# Fitting a nanobody to the loops of a plant prolyl hydroxylase

How does a binder grip a surface where nonpolar groups, exposed backbone and charges of both signs lie side by side? Covering the nonpolar parts is generally favorable, but any polar group that loses its water needs a new partner. This is the problem posed by a loop-rich site on the Fe2OG dioxygenase domain of prolyl 4-hydroxylase 5 from Arabidopsis thaliana.

The target sequence: NGEGLQVLHYQVGQKYEPHYDYFLDEFNTKNGGQRIATVLMYLSDVDDGGETVFPAARGNISAVPWWNELSKCGKEGLSVLPKKRDALLFWNMRPDASLDPSSLHGGCPVVKGNKWSSTKWFHV

The starting binder, a nanobody (VHH) of 116 residues: QLQLVESGGGLVQAGGSMRLSCAASGTGRPFENGWHRQAPGKQRELVAKIIVDFTSYDDSVKGRFTISRDNTKNTVYLQMNSLKVEDTAVYYCAATVLGPSIKRYWGQGTQVTVSS

This is the structural model for those sequences.
Amino acid sequence: NGEGLQVLHYQVGQKYEPHYDYFLDEFNTKNGGQRIATVLMYLSDVDDGGETVFPAARGNISAVPWWNELSKCGKEGLSVLPKKRDALLFWNMRPDASLDPSSLHGGCPVVKGNKWSSTKWFHV
Amino acid sequence: QLQLVESGGGLVQAGGSMRLSCAASGTGRPFENGWHRQAPGKQRELVAKIIVDFTSYDDSVKGRFTISRDNTKNTVYLQMNSLKVEDTAVYYCAATVLGPSIKRYWGQGTQVTVSS
């Protein structure tokens, strides 16, 4: 069960503020169930910036192998570089069906290049 | 486990400027920082917050106040310009960390008094 695919394009300077995909309102939850998981598909390489950043992620955020490739924004959380044909899966919901706060995520500004991505949400 | 210490408060004339600082020490990496204020007889209210580079402000301070963060110094700032008597309050910094659950830490507060 899920929504249709969303395709997004980000030009230089464009970004997406940190948010949860988990519905916090009763209206959206009743109209299709809660978003249990997100798959984010990267459709392009981005020369600089455009990372998916998870600011609330625990642990050592600088331990990722690609630390030195991250933009200033990307170094402020646990980040994944947008690489063409890569996909990122993350859970929005804890096993008890509550919001997983570690799923807070945003899109860092594109510093150089173009970011194309597609998102699929799965519902319960 | 996180300790927050505010500084920079005091007395200032209306129209003036003041910069508050919030130094963090201890364990935990905040994902959100903020400034709140509490005027006499009023509830504590959010003034400004910052997550990564994304900022938001209460409408009453937009254009006059700026929140910023220096991760190398573990310090969050609130630059306050064009101060009004209505800005008089105790200002508290806040930091939010995710451990087993979300936990918010508060400083002890610093008094800002704006005189006409």
């Amino acid at each position: 069960n899920g929504e249709g695919l969303q395709v997004l394009h980000y030009q230089v300077g464009q970004k997406y503020e940190p948010h949860y995909d988990y519905f916090l309102d009763e209206f959206n939850t009743k109209n299709g169930g809660q978003r249990i998981a997100t798959v984010l598909m990267y459709l392009s390489d981005v020369d600089d910036g455009g990372e998916t950043v998870f600011p609330a992620a625990r642990g050592n955020i600088s331990a990722v192998p690609w630390w030195n490739e991250l933009s200033k924004c990307g170094k402020e959380g646990l980040s994944v570089l947008p690489k063409k044909r890569d996909a990122l899966l993350f859970w929005n919901m804890r096993p008890d069906a509550s919001l997983d706060p570690s799923s807070l995520h945003g899109g860092c500004p594109v510093v150089k290049g173009n970011k194309w991505s597609s998102t699929k949400w799965f519902h319960v | 486990q996180l300790q927050l210490v505010e500084s920079g408060g005091g007395l200032v004339q209306a129209g003036g400027s003041m910069r508050l600082s919030c130094a963090a020490s201890g364990t935990g990496r905040p994902f959100e920082n903020g400034w709140h204020r509490q005027a006499p007889g009023k509830q504590r209210e959010l003034v400004a917050k910052i997550i990564v580079d994304f900022t938001s402000y209460d409408d009453s301070v937009k254009g006059r106040f700026t929140i910023s963060r220096d991760n190398t110094k573990n310090t969050v700032y609130l630059q306050m310009n064009s101060l009004k008597v209505e800005d008089t309050a105790v200002y508290y910094c806040a930091a939010t960390v995710l451990g087993p659950s979300i936990k918010r830490y508060w400083g002890q507060g610093t008094q800002v008094t704006v005189s006409s």

All structures and binding outcomes here are computational predictions, not measured in any experiment. Numbering runs sequentially along each chain rather than by an antibody scheme. Each mutant is compared with the reference, the best design so far, which is at first the starting nanobody.

## The edge of CDR2 and the CDR1 loop

What does reversing a charge in the binder's CDR2 with D53->K do? The mutant ranks lower and is set aside. The aspartate only grazes target C73, and with lysine the nanobody has no reliable placement. So faint an original contact does not explain the loss.

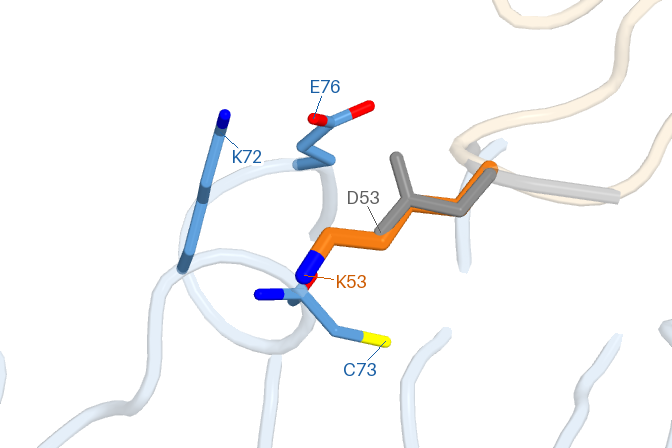
D53->K overlaid on the reference pose, with the old side chain gray, the new one orange and target K72, C73 and E76 blue. Each close-up shows one of several predicted models, with close polar atoms joined by dashes; some don't hold up in repeat predictions, and the text doesn't count them.

What happens in CDR1 with R29->G? The predicted loss is large. Binder R29 hydrogen-bonds to the backbone of target P55 and A57 and rests against target I61. Glycine has no side chain to do either job, which probably accounts for the model's failure to settle on a pose.

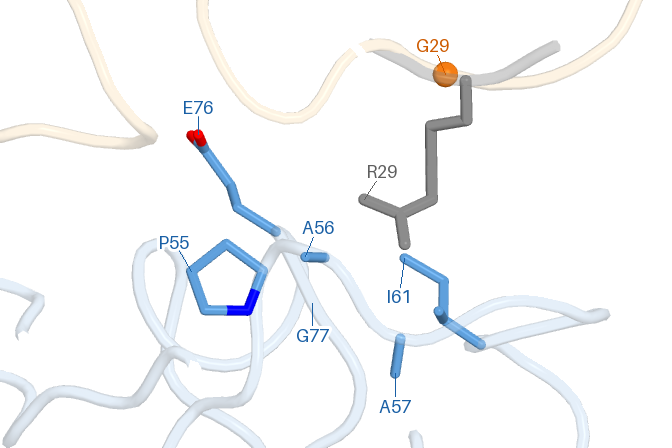
R29->G overlaid on the reference pose, near target P55, A57 and I61.

How does an aromatic ring fare there, with R29->F? It too ranks far lower, and its placement is uncertain. Phenylalanine restores bulk but cannot donate hydrogen bonds to backbone carbonyls. Together, these mutants suggest that the site calls for arginine's polar tip as well as its reach.

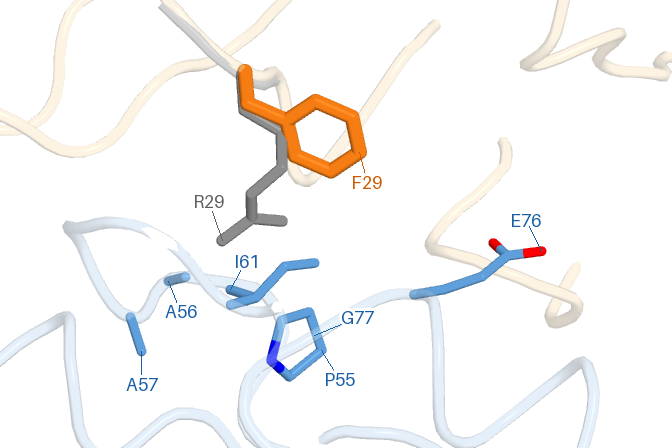
R29->F overlaid on the reference pose, near target P55, A57 and I61.

What about two aliphatic residues in CDR1, R29->V + F31->L? This is a far poorer predicted binder, with no dependable pose. Valine lacks the arginine's hydrogen-bonding group, while leucine replaces a ring that lies against target P55, A56 and L104. Losing binder R29 could be enough to explain the result, so the cost of leucine is unknown. The starting design remains the reference.

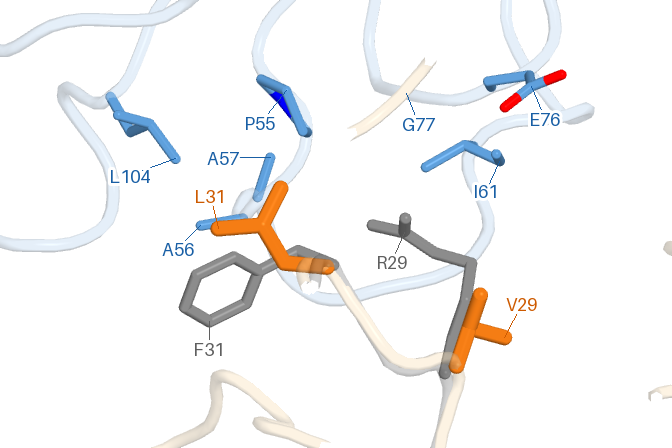
R29->V + F31->L overlaid on the reference pose, with target P55, A56, A57, I61 and L104.

## CDR3 and the surface around target P55 and A56

How does CDR3 respond to P100->A? The mutant ranks higher and becomes the reference. Proline and alanine both merely brush target R58 and R94, so the contacts offer no explanation. One possibility is that removing the proline ring, which restricts the backbone and leaves it without an amide hydrogen, lets the loop sit more comfortably.

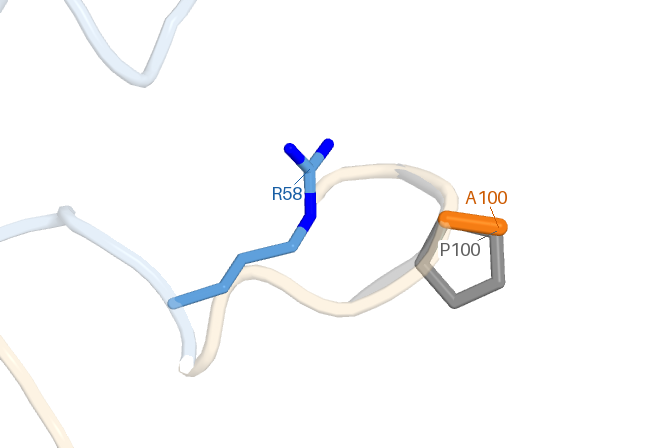
P100->A beside target R58.

What follows from exchanging isomers nearby, with L98->I? A large predicted loss follows, and leucine stays. Binder L98 nestles among target A56, R58, P101 and S102, whereas the mutant cannot be placed with confidence. Isoleucine is the same size but branches closer to the backbone, so shape appears to matter here beyond hydrophobicity.

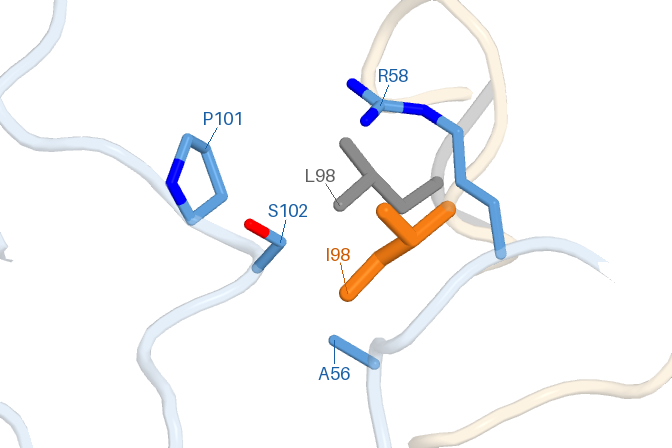
L98->I overlaid on the reference pose, among target A56, R58, P101 and S102.

What does a hydroxyl do in CDR2, through V52->T? The ranking is essentially unchanged, and the reference keeps valine. Valine touches target P55, C73 and E76, while threonine touches target V53, P55 and E76. The side chains have similar shapes, which may let either fit this partly polar spot.

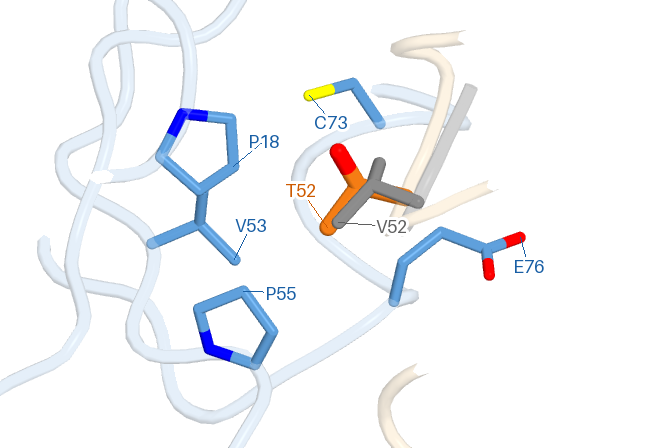
V52->T with target V53, P55, C73 and E76.

What if two acids, in CDR1 and CDR2, are replaced through E32->A + D53->V? The mutant ranks far lower and is dropped. Neither acid has a persistent target contact in the reference, yet the mutant has no trustworthy pose. The contacts do not explain this, and the pairing hides which change is responsible.

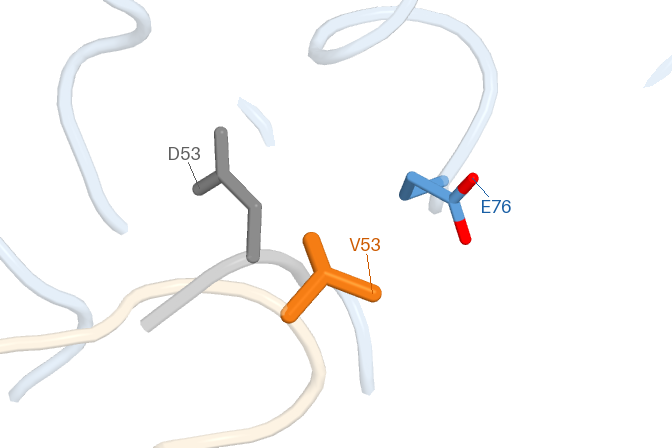
The D53->V change near target E76.

How does G99->P play out in CDR3? It gives a far poorer predicted binder. The backbone of binder G99 hydrogen-bonds to target R58, and with proline the model finds no convincing arrangement. Proline's constrained ring may prevent the loop from taking the shape that this bond requires.

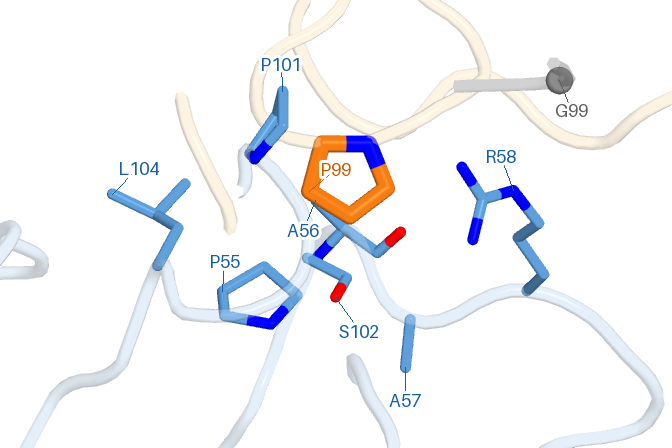
G99->P overlaid on the reference pose, near target A56, R58, P101 and S102.

What comes of changing CDR2 and CDR3 together, with F54->I + L98->P? The result is a large predicted loss. Binder F54 lies along target K15, Y16, E17 and P18, and binder L98 sits between target A56 and P101. With both replaced, the pose is unresolved. Either change could disrupt packing, and neither is carried forward.

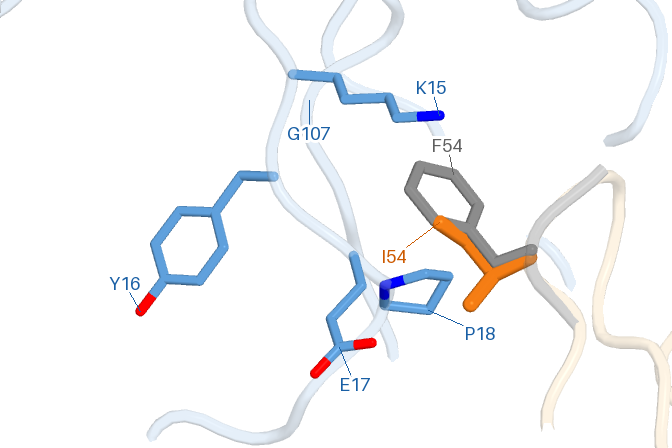
The F54->I change overlaid on the reference pose, beside target K15, Y16, E17 and P18.

## CDR2 and its neighboring contacts

What does D53->I do on its own? It ranks far higher and joins A100 in the reference. Where aspartate has no lasting contact, isoleucine settles against target C73 and P109, whose nonpolar side chains plausibly suit it better than aspartate or lysine. Elsewhere, the backbone of binder A100 gains a hydrogen bond to target R94, while binder R29 gives up one to the backbone of target E76 and binder L98 loses touch with target R58.

Since valine resembles isoleucine, this casts suspicion on E32->A in the earlier pair, although valine might simply be too short.

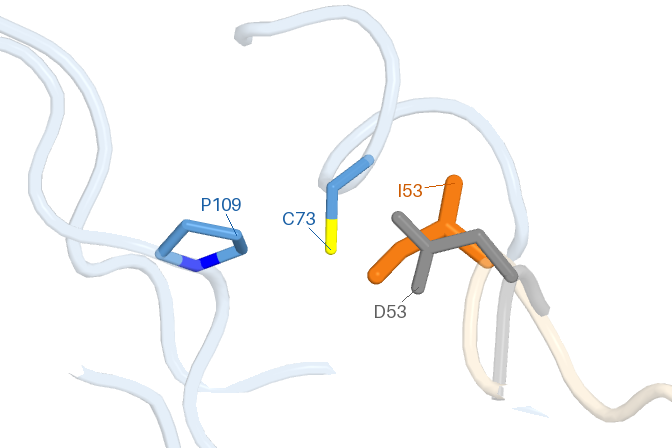
D53->I with target C73 and P109.

How does a larger, more polar side chain fare nearby, with I51->Y? The mutant is a far poorer predicted binder. Isoleucine sits against target P18 and P55. Tyrosine keeps the P18 contact and hydrogen-bonds to target E17, but leaves P55. Binder V52 also loses target C73 and binder F54 loses target Y16, although binder L98 regains target R58. The ring seems to unseat CDR2 at a cost that the new hydrogen bond cannot repay.

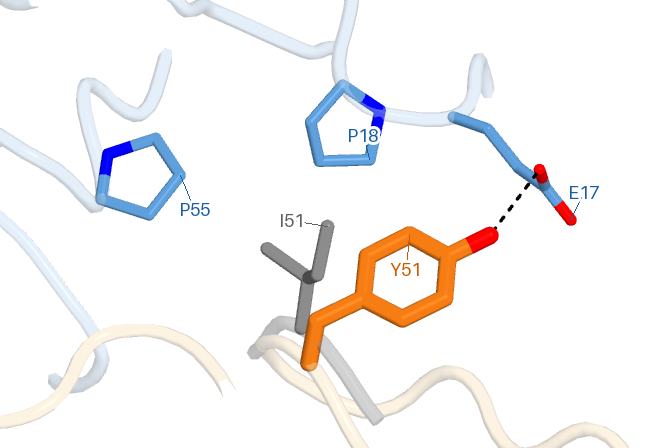
I51->Y with target E17, P18 and P55.

What is the effect of F31->N + L98->I, in CDR1 and CDR3? The mutant ranks far lower, leaving the reference as it is. The original side chains both meet target A56, with binder F31 also covering target P55 and L104, and no reliable pose emerges without them. L98->I has already caused a large predicted loss alone, so asparagine's share cannot be judged.

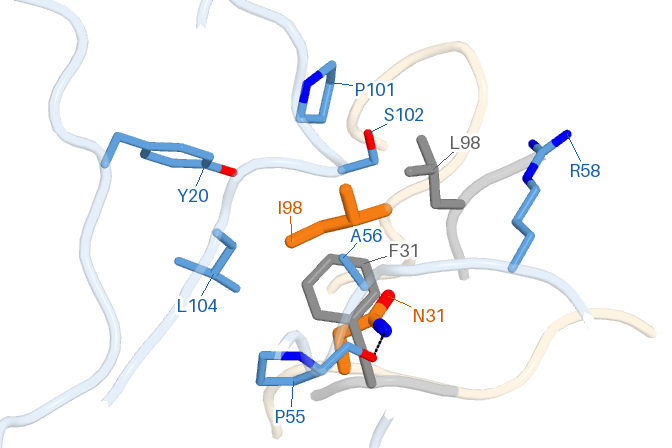
F31->N + L98->I with target P55, A56, P101, S102 and L104.

What happens when F54->D puts an acid beside target K15? The predicted loss is large. Aspartate forms a salt bridge with that lysine and still touches target E17 and P18, but it brings its negative charge close to E17 and lacks the ring's contact with target Y16. Binder I51 and V52 also come away from target P55 and C73, respectively. Repulsion and reduced packing probably outweigh the salt bridge, a reason to check every neighbor of a new charge.

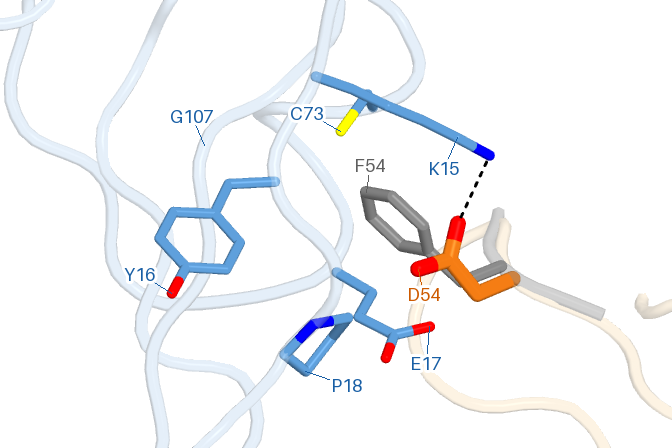
F54->D with target K15, Y16, E17 and P18.

## The target's arginines and the patch around its P18

How do acids fare in CDR3, with G99->E + S101->E? They bring a predicted gain, and both enter the reference. Binder E99 retains glycine's backbone hydrogen bond to target R58. Binder E101 forms a salt bridge with target R94, which serine only skims. That bridge is a plausible source of the gain, though neither change is tested alone.

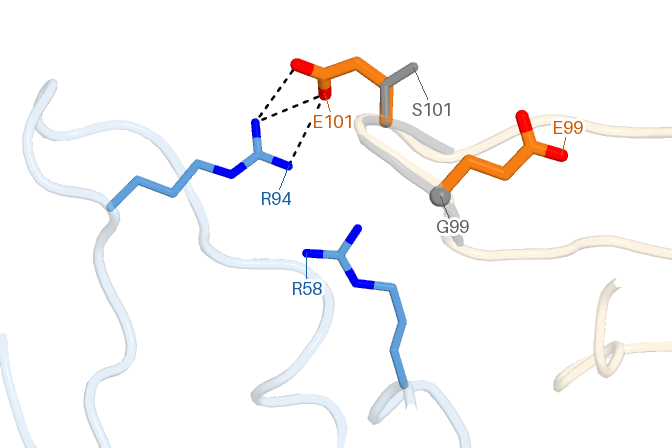
G99->E + S101->E with target R58 and R94.

What does moving a branch point do in CDR2, with I51->L? The mutant ranks about level with the reference, so isoleucine stays. Leucine preserves the contacts with target P18 and P55 and adds target L104. Unlike tyrosine, it still spans both prolines, which may be what matters at this position.

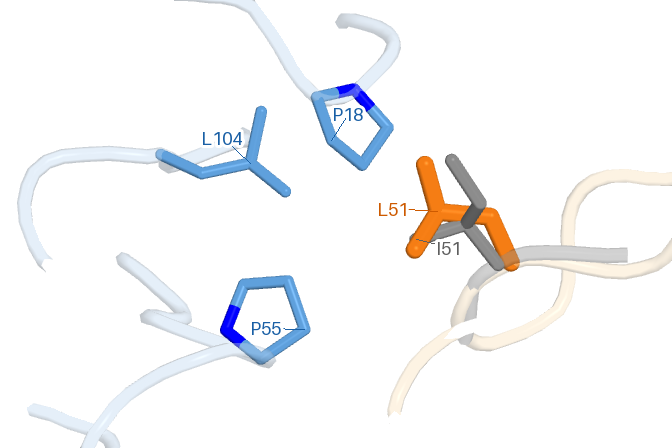
I51->L with target P18, P55 and L104.

And leucine a little further along, with F54->L? This is a poorer predicted binder. Leucine reaches target K15 and E17 but misses Y16 and P18. Binder I51 loses target P55 and binder V52 loses target V53, while binder R29 recovers a hydrogen bond to the backbone of target E76. A broad, flat ring apparently covers this stretch and supports its neighbors better than a smaller side chain does.

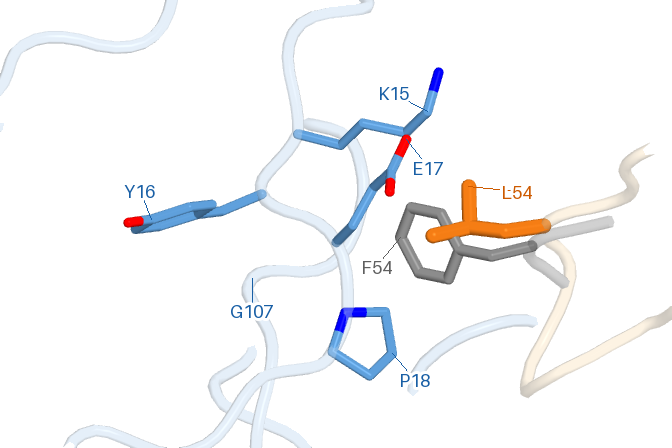
F54->L with target K15, Y16, E17 and P18.

What if the new CDR3 acids become neutral, through E99->Q + E101->W? The mutant ranks far lower, and the glutamates stay. Neither replacement holds a consistent contact, so the backbone bond to target R58 and the salt bridge to target R94 disappear. Binder V52 loses target V53, and R69 in the binder's framework loses its salt bridge with target E76. These distant effects suggest that the whole nanobody shifts, though they cannot be assigned to either change.

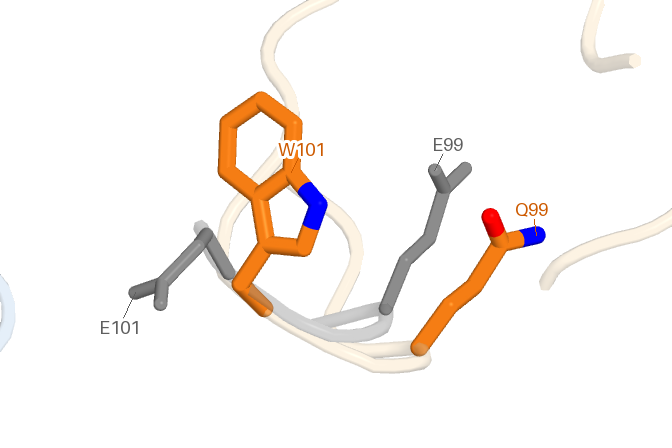
E99->Q + E101->W with the reference overlaid on the mutant's pose and no target residue near enough to draw.

## The whole interface

The best design overall carries D53->I + G99->E + P100->A + S101->E. It ranks far higher than the starting nanobody, and its interface is modeled with confidence.

Its sequence: QLQLVESGGGLVQAGGSMRLSCAASGTGRPFENGWHRQAPGKQRELVAKIIVIFTSYDDSVKGRFTISRDNTKNTVYLQMNSLKVEDTAVYYCAATVLEAEIKRYWGQGTQVTVSS

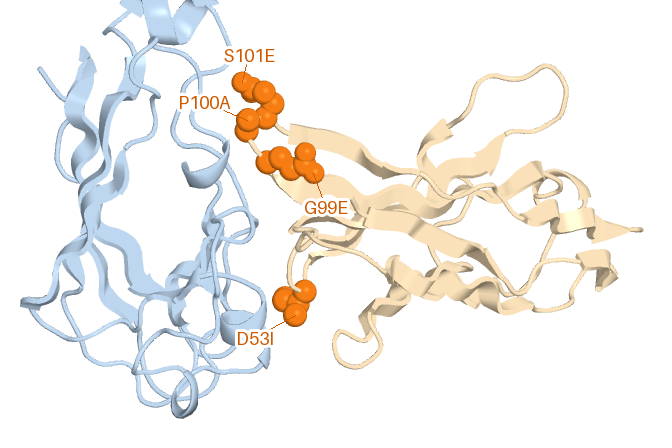
The final complex, with the target pale blue, the binder pale orange and the side chains that differ from the start as orange spheres.

In CDR1, the predictions favor arginine at binder position 29, long enough to lie against target I61 and able to hydrogen-bond to the backbone of target P55 and A57. Binder F31 covers target P55, A56 and L104, although its contribution is never isolated.

In CDR2, they favor a nonpolar run: isoleucine or leucine at 51 between target P18 and P55, valine or the similarly shaped threonine at 52, isoleucine at 53 against target C73 and P109, and phenylalanine at 54 along target K15 to P18. Alongside, binder framework residues R69 and N71 offer target E76 a salt bridge and a hydrogen bond, neither probed by a direct change.

In CDR3, they favor leucine at 98, a backbone at 99 that can bond to target R58, alanine over proline at 100, and glutamates at 99 and 101, the latter paired with target R94. Binder I102 adds packing against target P101.

The predictions argue against removing the arginine at binder position 29, placing tyrosine at 51 or a charge at 53, shrinking the ring at 54, branching close to the backbone at 98, and introducing proline at 99. On this surface, they favor new polar contacts that leave the surrounding nonpolar packing in place.